# Designing a minibinder against a toprim domain-containing protein

The target is a toprim domain-containing protein from Enterobacterales, possibly just one domain of it.

Target sequence: FDKQTVVVCEGAFDVMGVKRAIFDEETLRDYVEPIGTFGMHLSGNTTQDAEDQLGAFLTLKARGLRNVIMMWDSEKQAIRNTMAAARRLTSIGLNVKVACLGEEGLDPGDATPEQIIKAYYRAKPYTKQLELQSKVLGIKAL

The starting design is a helical minibinder of 92 residues: GSARLSDDDLEEFLADPEAREDLAALFDDNDPASVIRYLAGDNNDPETFRRLRRLFKIMARKASDLSDDARALLRFLAENDDDDAFFAIANA

Computed backbone of the complex, before any changes:
């Protein structure tokens, strides 16, 4: 692994969608790698799952990872899970941003490349404020 | 999208003790306009402010976890039943 920026998706189909969009974007394709969480449960409900996930990202950080773009489904529960994951990754010193695809229920696997790239560039830095705003206002906060 | 957050979503959010503690701390450290702006972010439309007023009404009802000062502030904000007046507080 040799890139400083990843886009984190939930599933393999989502990763494929992001990979397609990034490959066509000259400014990103050599600098950004999409990865899935299908073997890493960043929003897990147990302390052990969260520590295992953080360990994997600490390894990536040691190899040069600096920036994480969370790009999950634009649904209420997915937003909550995204914020929990973003909080955990921020706590280990990564620069985390939260991307929104703009439509309720849209995921990266179903989104167009244009929607994915727009979400990437509009991603907001994770903060406690953003997390609270999202819980009160939903997708409107993003 | 047509995403709608119901009052039940706010009730569910406020059932979380960590969420209540975070909001209580926010009210303890800031004036009313600052709290409204903090939660609204870049959203300055009347629907957003109606949503925040609803949040404050629910919080005031569940105020057992809040300091007396925070509870009094929430009741003041929630009892403001004029959207234009609430908007004016948010932008003062």
């Amino acid at each position: 692994f040799d890139k400083q920026t990843v886009v984190v998706c939930e599933g393999a189909f989502d990763v494929m969608g992001v990979k397609r969009a990034i490959f066509d974007e000259e400014t990103l394709r050599d600098y950004v790698e999409p990865i899935g969480t299908f073997g890493m449960h960043l929003s897990g409900n147990t302390t052990q799952d969260a520590e295992d996930q953080l360990g994997a990202f600490l390894t990536l950080k040691a190899r040069g990872l600096r920036n994480v773009i969370m790009m999950w489904d634009s649904e209420k529960q997915a937003i909550r899970n995204t914020m929990a994951a973003a909080r955990r990754l921020t706590s280990i010193g990564l620069n985390v941003k939260v991307a929104c695809l703009g439509e309720e229920g849209l995921d990266p696997g179903d989104a167009t490349p244009e929607q994915i790239i727009k979400a990437y560039y509009r991603a907001k830095p994770y903060t406690k404020q953003l997390e609270l705003q999202s819980k009160v206002l939903g997708i409107k906060a993003l | 999208g047509s995403a709608r957050l119901s009052d039940d979503d706010l009730e569910e959010f406020l059932a979380d003790p960590e969420a209540r503690e975070d909001l209580a701390a926010l009210f303890d450290d800031n004036d009313p306009a600052s709290v409204i702006r903090y939660l609204a972010g870049d959203n300055n439309d009347p629907e957003t402010f109606r949503r925040l007023r609803r949040l404050f009404k629910i919080m005031a009802r569940k105020a057992s976890d809040l300091s007396d000062d925070a509870r009094a502030l929430l009741r003041f904000l929630a009892e403001n039943d004029d959207d234009d007046a609430f908007f004016a507080i948010a932008n003062a």

The site centers on the target's helical stretch from Lys128 to Ala141, where the nonpolar Leu132, Val136 and Leu137 lie among lysines and glutamines. The target's Lys76 and Glu104 sit to one side. All structures and outcomes here are computed rather than measured, with each effect judged by comparing scores of predicted interfaces. Every mutation is made in the binder, on the running best.

## Helix 3 and the N-terminal region

What does Gly41Asp do in the loop after helix 3? It is predicted to weaken binding greatly. The glycine only grazes the target's Gln133, and the mutant cannot be placed reliably on the target. There may be no room here for a charged side chain.

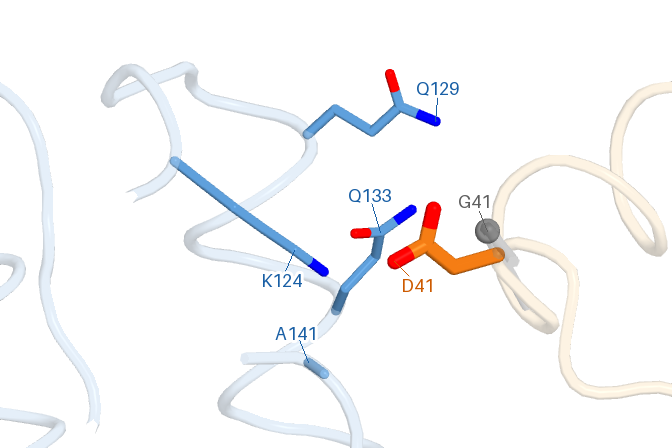
Gly41Asp, overlaid on the earlier pose near target Lys124, Gln129, Gln133 and Ala141, with the old side chain gray, the new one orange and target residues blue. Throughout, dashed lines are the polar contacts of just the one model drawn; some don't hold up in repeat predictions, and the text doesn't count them.

How does Ala40Glu fare next door, in helix 3? It is far inferior by the score. The alanine lightly brushes the target's Gln133 and Leu137, while the mutant has no dependable binding position. A long, charged side chain probably sits poorly beside that leucine.

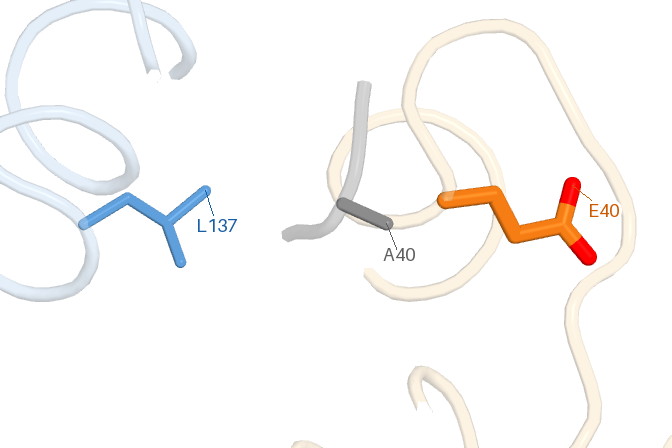
Ala40Glu with target Leu137.

What follows from combining Ala3Asp, Asp16Glu and Leu39Ala? The modelled interaction gets much weaker. In the running best, Ala3 rests against the target's Glu104 and Ile139, Asp16 skims Lys135, and Leu39 skims Leu132, Gln133 and Leu137. The mutant's placement is uncertain. An aspartate could repel Glu104, but no single mutation can be blamed.

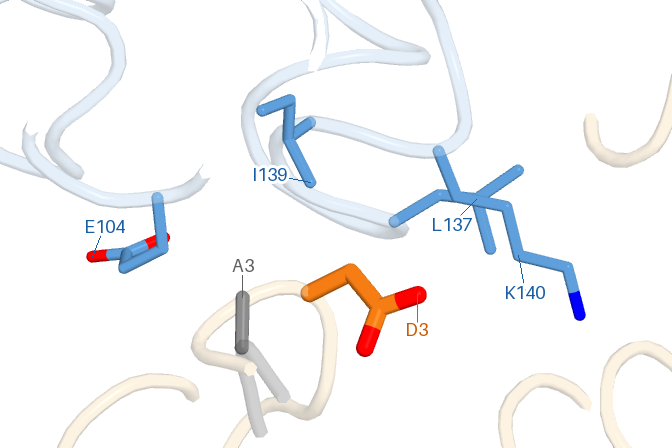
Ala3Asp, overlaid on the earlier pose near target Glu104, Leu137, Ile139 and Lys140.

What about Phe13Met in helix 1? It is predicted to improve binding and becomes the running best. The phenylalanine lies against the target's Leu132, Lys135 and Val136, and the methionine keeps only Lys135. The binder's Leu23 now meets Leu132, while its Glu12 loses a salt bridge to the target's Arg80. A flexible side chain may let neighboring residues settle better than the rigid ring does.

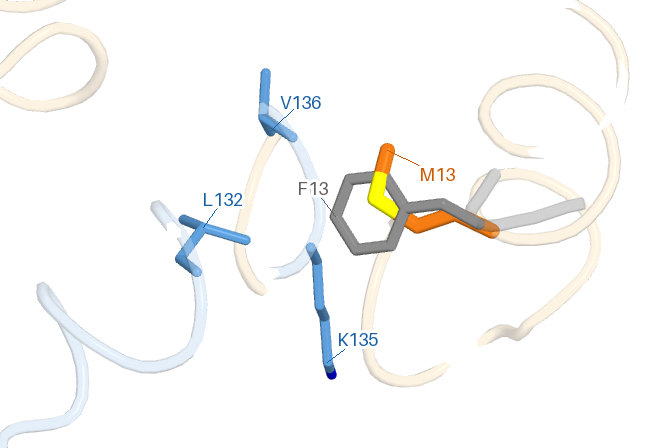
Phe13Met with target Leu132, Lys135 and Val136.

## Around the target's helix and its lysines

How do Ala24Leu, Thr48Ser and Lys62Val work together? The mutant is inferior by the score. Positions 24 and 62 make no lasting target contact in either form. In helix 4, Ser48 keeps the threonine's hydrogen bond to the target's Lys140 but loses its packing against Leu137, which the binder's Asn43 now touches. The missing methyl group may matter, though this mutant does not isolate it.

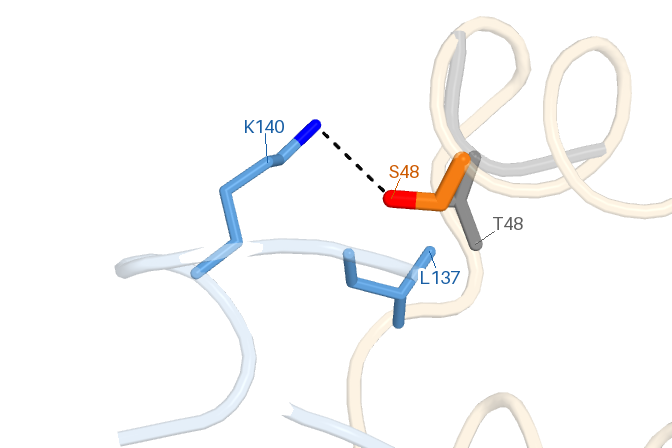
Thr48Ser with target Leu137 and Lys140.

What happens with Ser2Thr, Ala3Leu and Leu39Phe? They are predicted to impair binding severely. Beforehand, Ser2 and Ala3 in the N-terminal loop lie by the target's Glu104, and Leu39 presses on Leu132. Afterward, no trustworthy arrangement emerges. All three side chains grow, so crowding is plausible, but its source is unclear.

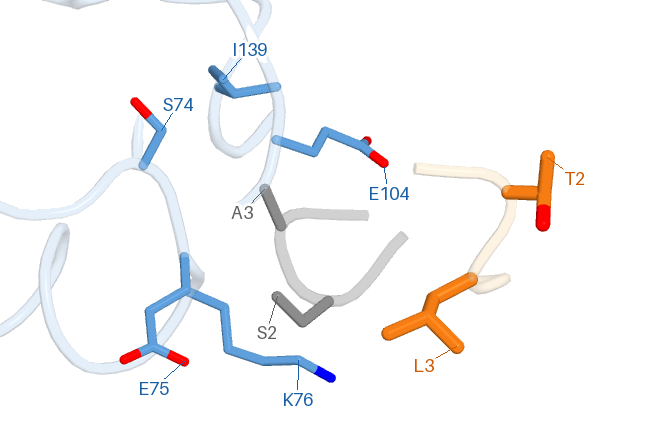
Ala3Leu and Ser2Thr, overlaid on the earlier pose near target Ser74, Glu75, Lys76, Glu104 and Ile139.

What is the effect of Asp22Glu in helix 2? The modelled interaction gets weaker. The aspartate lies against the target's Lys128 and Leu132 and forms a salt bridge with the lysine, whereas the glutamate retains only Leu132. The charge is the same, so the extra carbon probably puts it out of position.

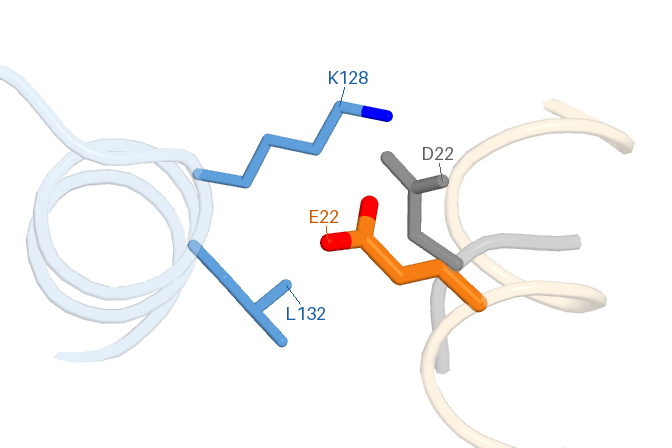
Asp22Glu with target Lys128 and Leu132.

Where do Ser2Gly, Ala3Leu and Asp9Asn leave the design? The score is about level, and the running best stays. In helix 1, Asn9 replaces a salt bridge to the target's Lys76 with a hydrogen bond and packing. Positions 2 and 3 loosen from Glu104, and the binder's Leu5 leaves the target's Leu137. This end seems tolerant, although opposing effects could be cancelling.

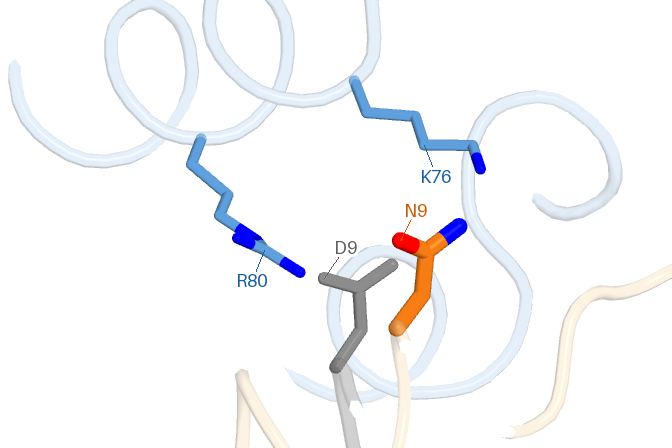
Asp9Asn with target Lys76 and Arg80.

## Facing the target's Leu132, Val136 and Leu137

What comes of Glu21Ala, Leu55Phe and Glu79Ala? This mutant is superior by the score and becomes the running best. Positions 21 and 79 have no persistent target contact before or after. In helix 4, Phe55 meets the target's Val136, as the leucine does. The binder's Ala19 gains contact with Lys135 and its Leu52 with Leu137, while hydrogen bonds from Thr48 to Lys140 and from Arg51 to the Val136 backbone disappear. The ring may improve nonpolar packing, but the credit belongs to the three mutations together.

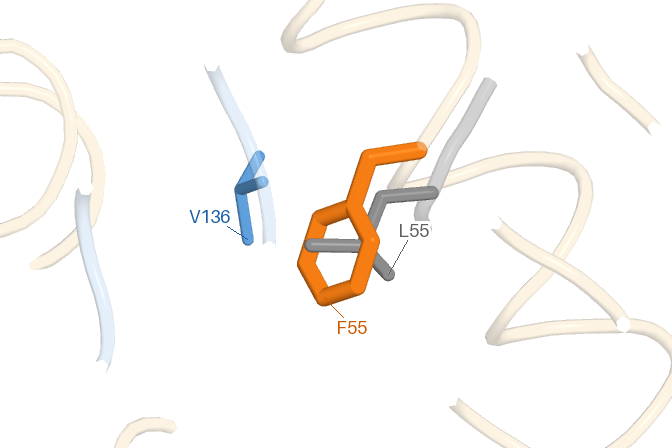
Leu55Phe with target Val136.

What does Thr48Ser do alone? It is predicted to weaken binding sharply. The threonine sits against the target's Leu137, but the serine hardly reaches Leu137 or Lys140. New contacts from the binder's Arg4, Glu18 and Asn43, to Lys76, Arg87 and Leu137 respectively, do not compensate. Both residues carry a hydroxyl, so threonine's methyl group is the likely difference.

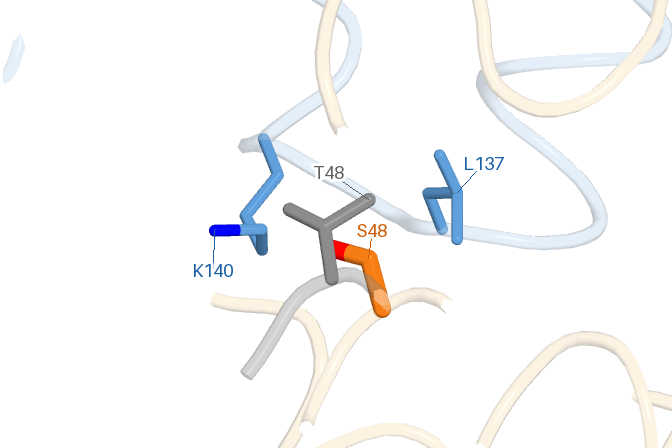
Thr48Ser with target Leu137 and Lys140.

How does Leu39Met turn out in helix 3? It is far inferior by the score. The leucine lightly touches the target's Leu132, Gln133, Val136 and Leu137, and the methionine presses more closely on Leu132 and Val136. The binder's Ala19 loses Lys135, while its Asp9 gains a salt bridge to Arg80. These shifts hardly explain so large a drop; perhaps leucine's branched shape holds the surrounding helices in place.

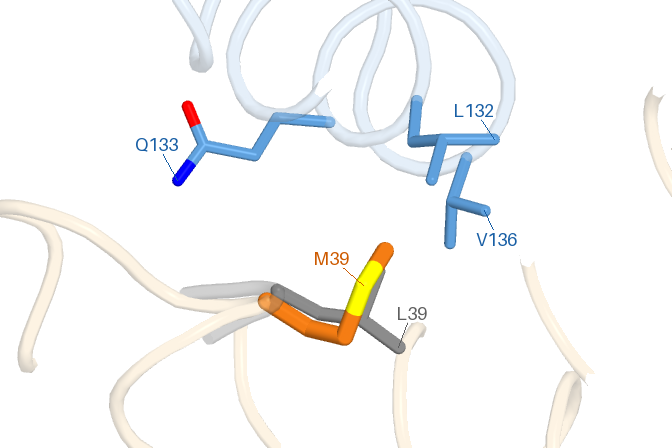
Leu39Met with target Leu132, Gln133 and Val136.

And Leu23Phe with Leu39Ala and Asp45Gly? The modelled interaction gets far weaker, and the mutant finds no convincing position. Together they enlarge a side chain touching the target's Leu132, shorten Leu39 and remove the charge that pairs with Lys140. Any of these could contribute.

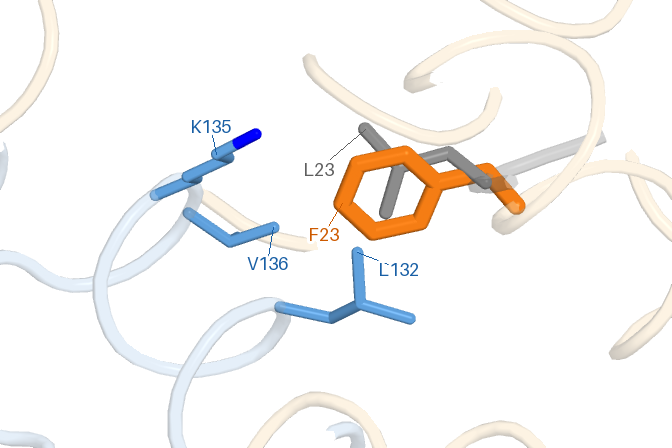
Leu23Phe with target Leu132, Lys135 and Val136.

## Near the target's Leu137 and Lys140

What results from Ala40Ile, Thr48Ser and Asp83Thr? The set is predicted to impair binding greatly. Ile40 contacts the target's Gln133 and Leu137 as faintly as alanine, and position 83 stays off the interface. Ser48 again slips from Leu137, as does the binder's Leu52, and its Asn43 loses a hydrogen bond to the Lys140 backbone. Thr48Ser alone is already costly, so the other mutations are hard to judge.

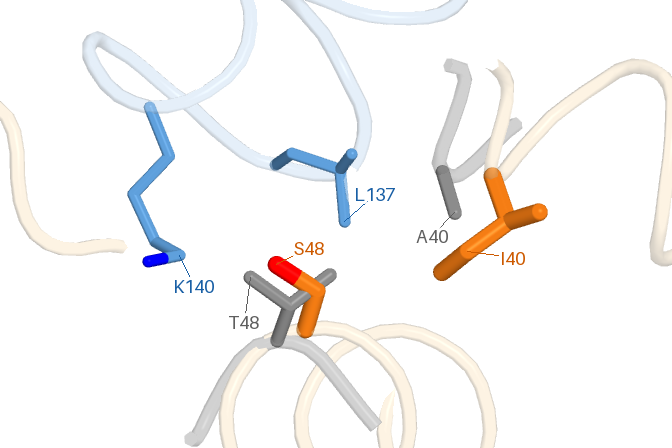
Thr48Ser and Ala40Ile with target Leu137 and Lys140.

How does Asp45Asn fare in the loop before helix 4? It is predicted to weaken binding. The aspartate forms a salt bridge with the target's Lys140, while the similarly sized but neutral asparagine holds no regular contact. The binder's Glu47 takes over the bridge and its Leu10 meets Val136, apparently without making up the loss.

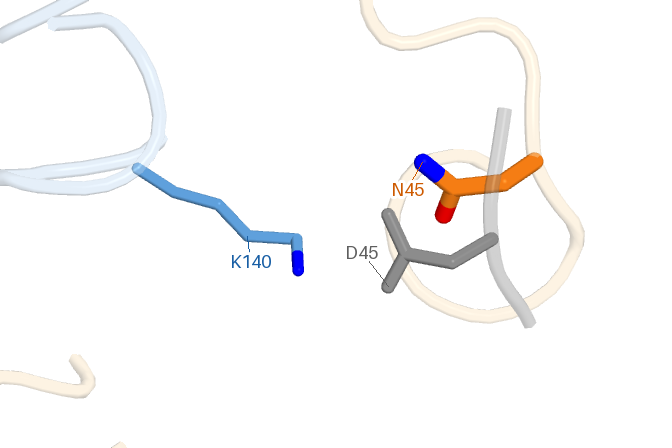
Asp45Asn with target Lys140.

What about Thr48Tyr? It is far inferior by the score. Where threonine nestles against the target's Leu137, tyrosine leaves the whole binder's placement in doubt. Taken with serine, this suggests a snug space that one underfills and the other overfills.

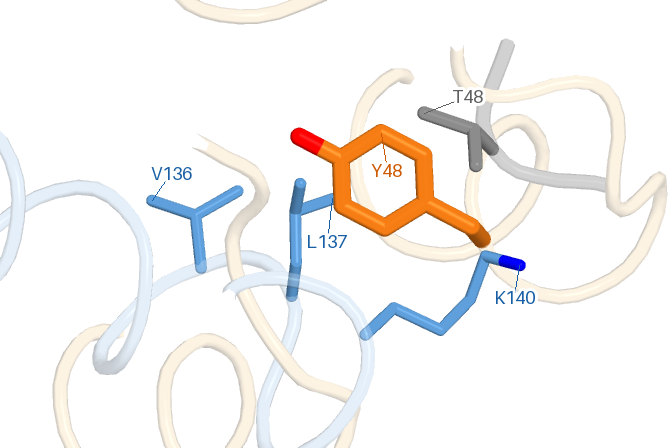
Thr48Tyr, overlaid on the earlier pose near target Val136, Leu137 and Lys140.

What do Ala33Ser, Ala40Ile and Thr48Ser do together? The modelled interaction gets much weaker. Position 33 stays clear of the target, Ile40 adds no firm contact, and Ser48 only grazes Leu137 and Lys140. The binder's Leu5, Ala19 and Asn43 lose contacts with Lys76, Lys135 and the Lys140 backbone, respectively. Thr48Ser could again account for much of the drop.

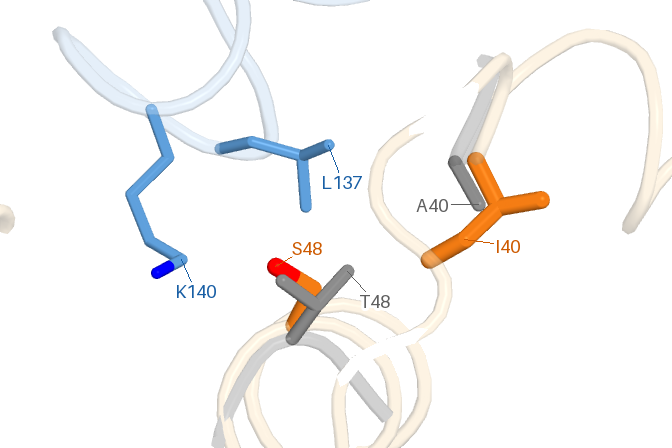
Thr48Ser and Ala40Ile with target Leu137 and Lys140.

## What the target wants from a binder

The best design overall carries Phe13Met, Glu21Ala, Leu55Phe and Glu79Ala. It is far superior to the start by the score, and its interface is predicted with confidence.

Final sequence: GSARLSDDDLEEMLADPEARADLAALFDDNDPASVIRYLAGDNNDPETFRRLRRFFKIMARKASDLSDDARALLRFLAANDDDDAFFAIANA

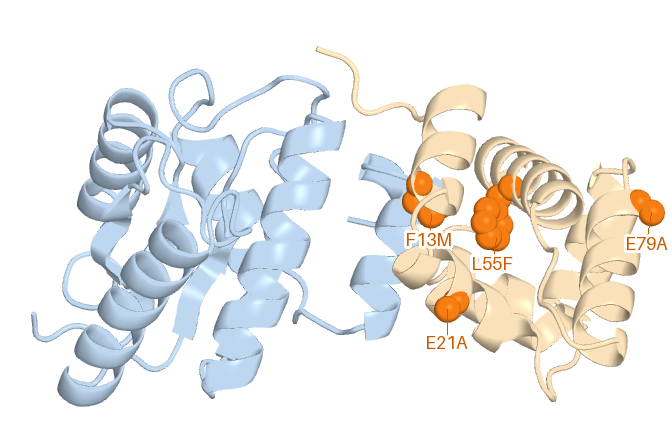
The final complex, with the target pale blue, the binder pale orange and side chains that differ from the start as orange spheres.

The predictions favor well-fitted nonpolar cover for the target's helix. The binder's Leu23 meets Leu132, Phe55 meets Val136, and Thr48, Arg51 and Leu52 gather around Leu137. Threonine is preferred at 48, leucine at 39, and methionine over phenylalanine at 13, beside Lys135. Phe55 is supported only in combination with the two alanine mutations.

Around that patch, the predictions favor aspartates at binder positions 22 and 45, paired with the target's Lys128 and Lys140. The charge facing Lys76 appears more negotiable. The final model also has backbone-mediated hydrogen bonds from the binder's Tyr38 to Gln129 and Gln133, and from its Asn43 to Lys140.

The changes to avoid, by these predictions, are acidic side chains at 40 and 41, serine or tyrosine at 48, methionine at 39, lengthening Asp22 and neutralizing Asp45.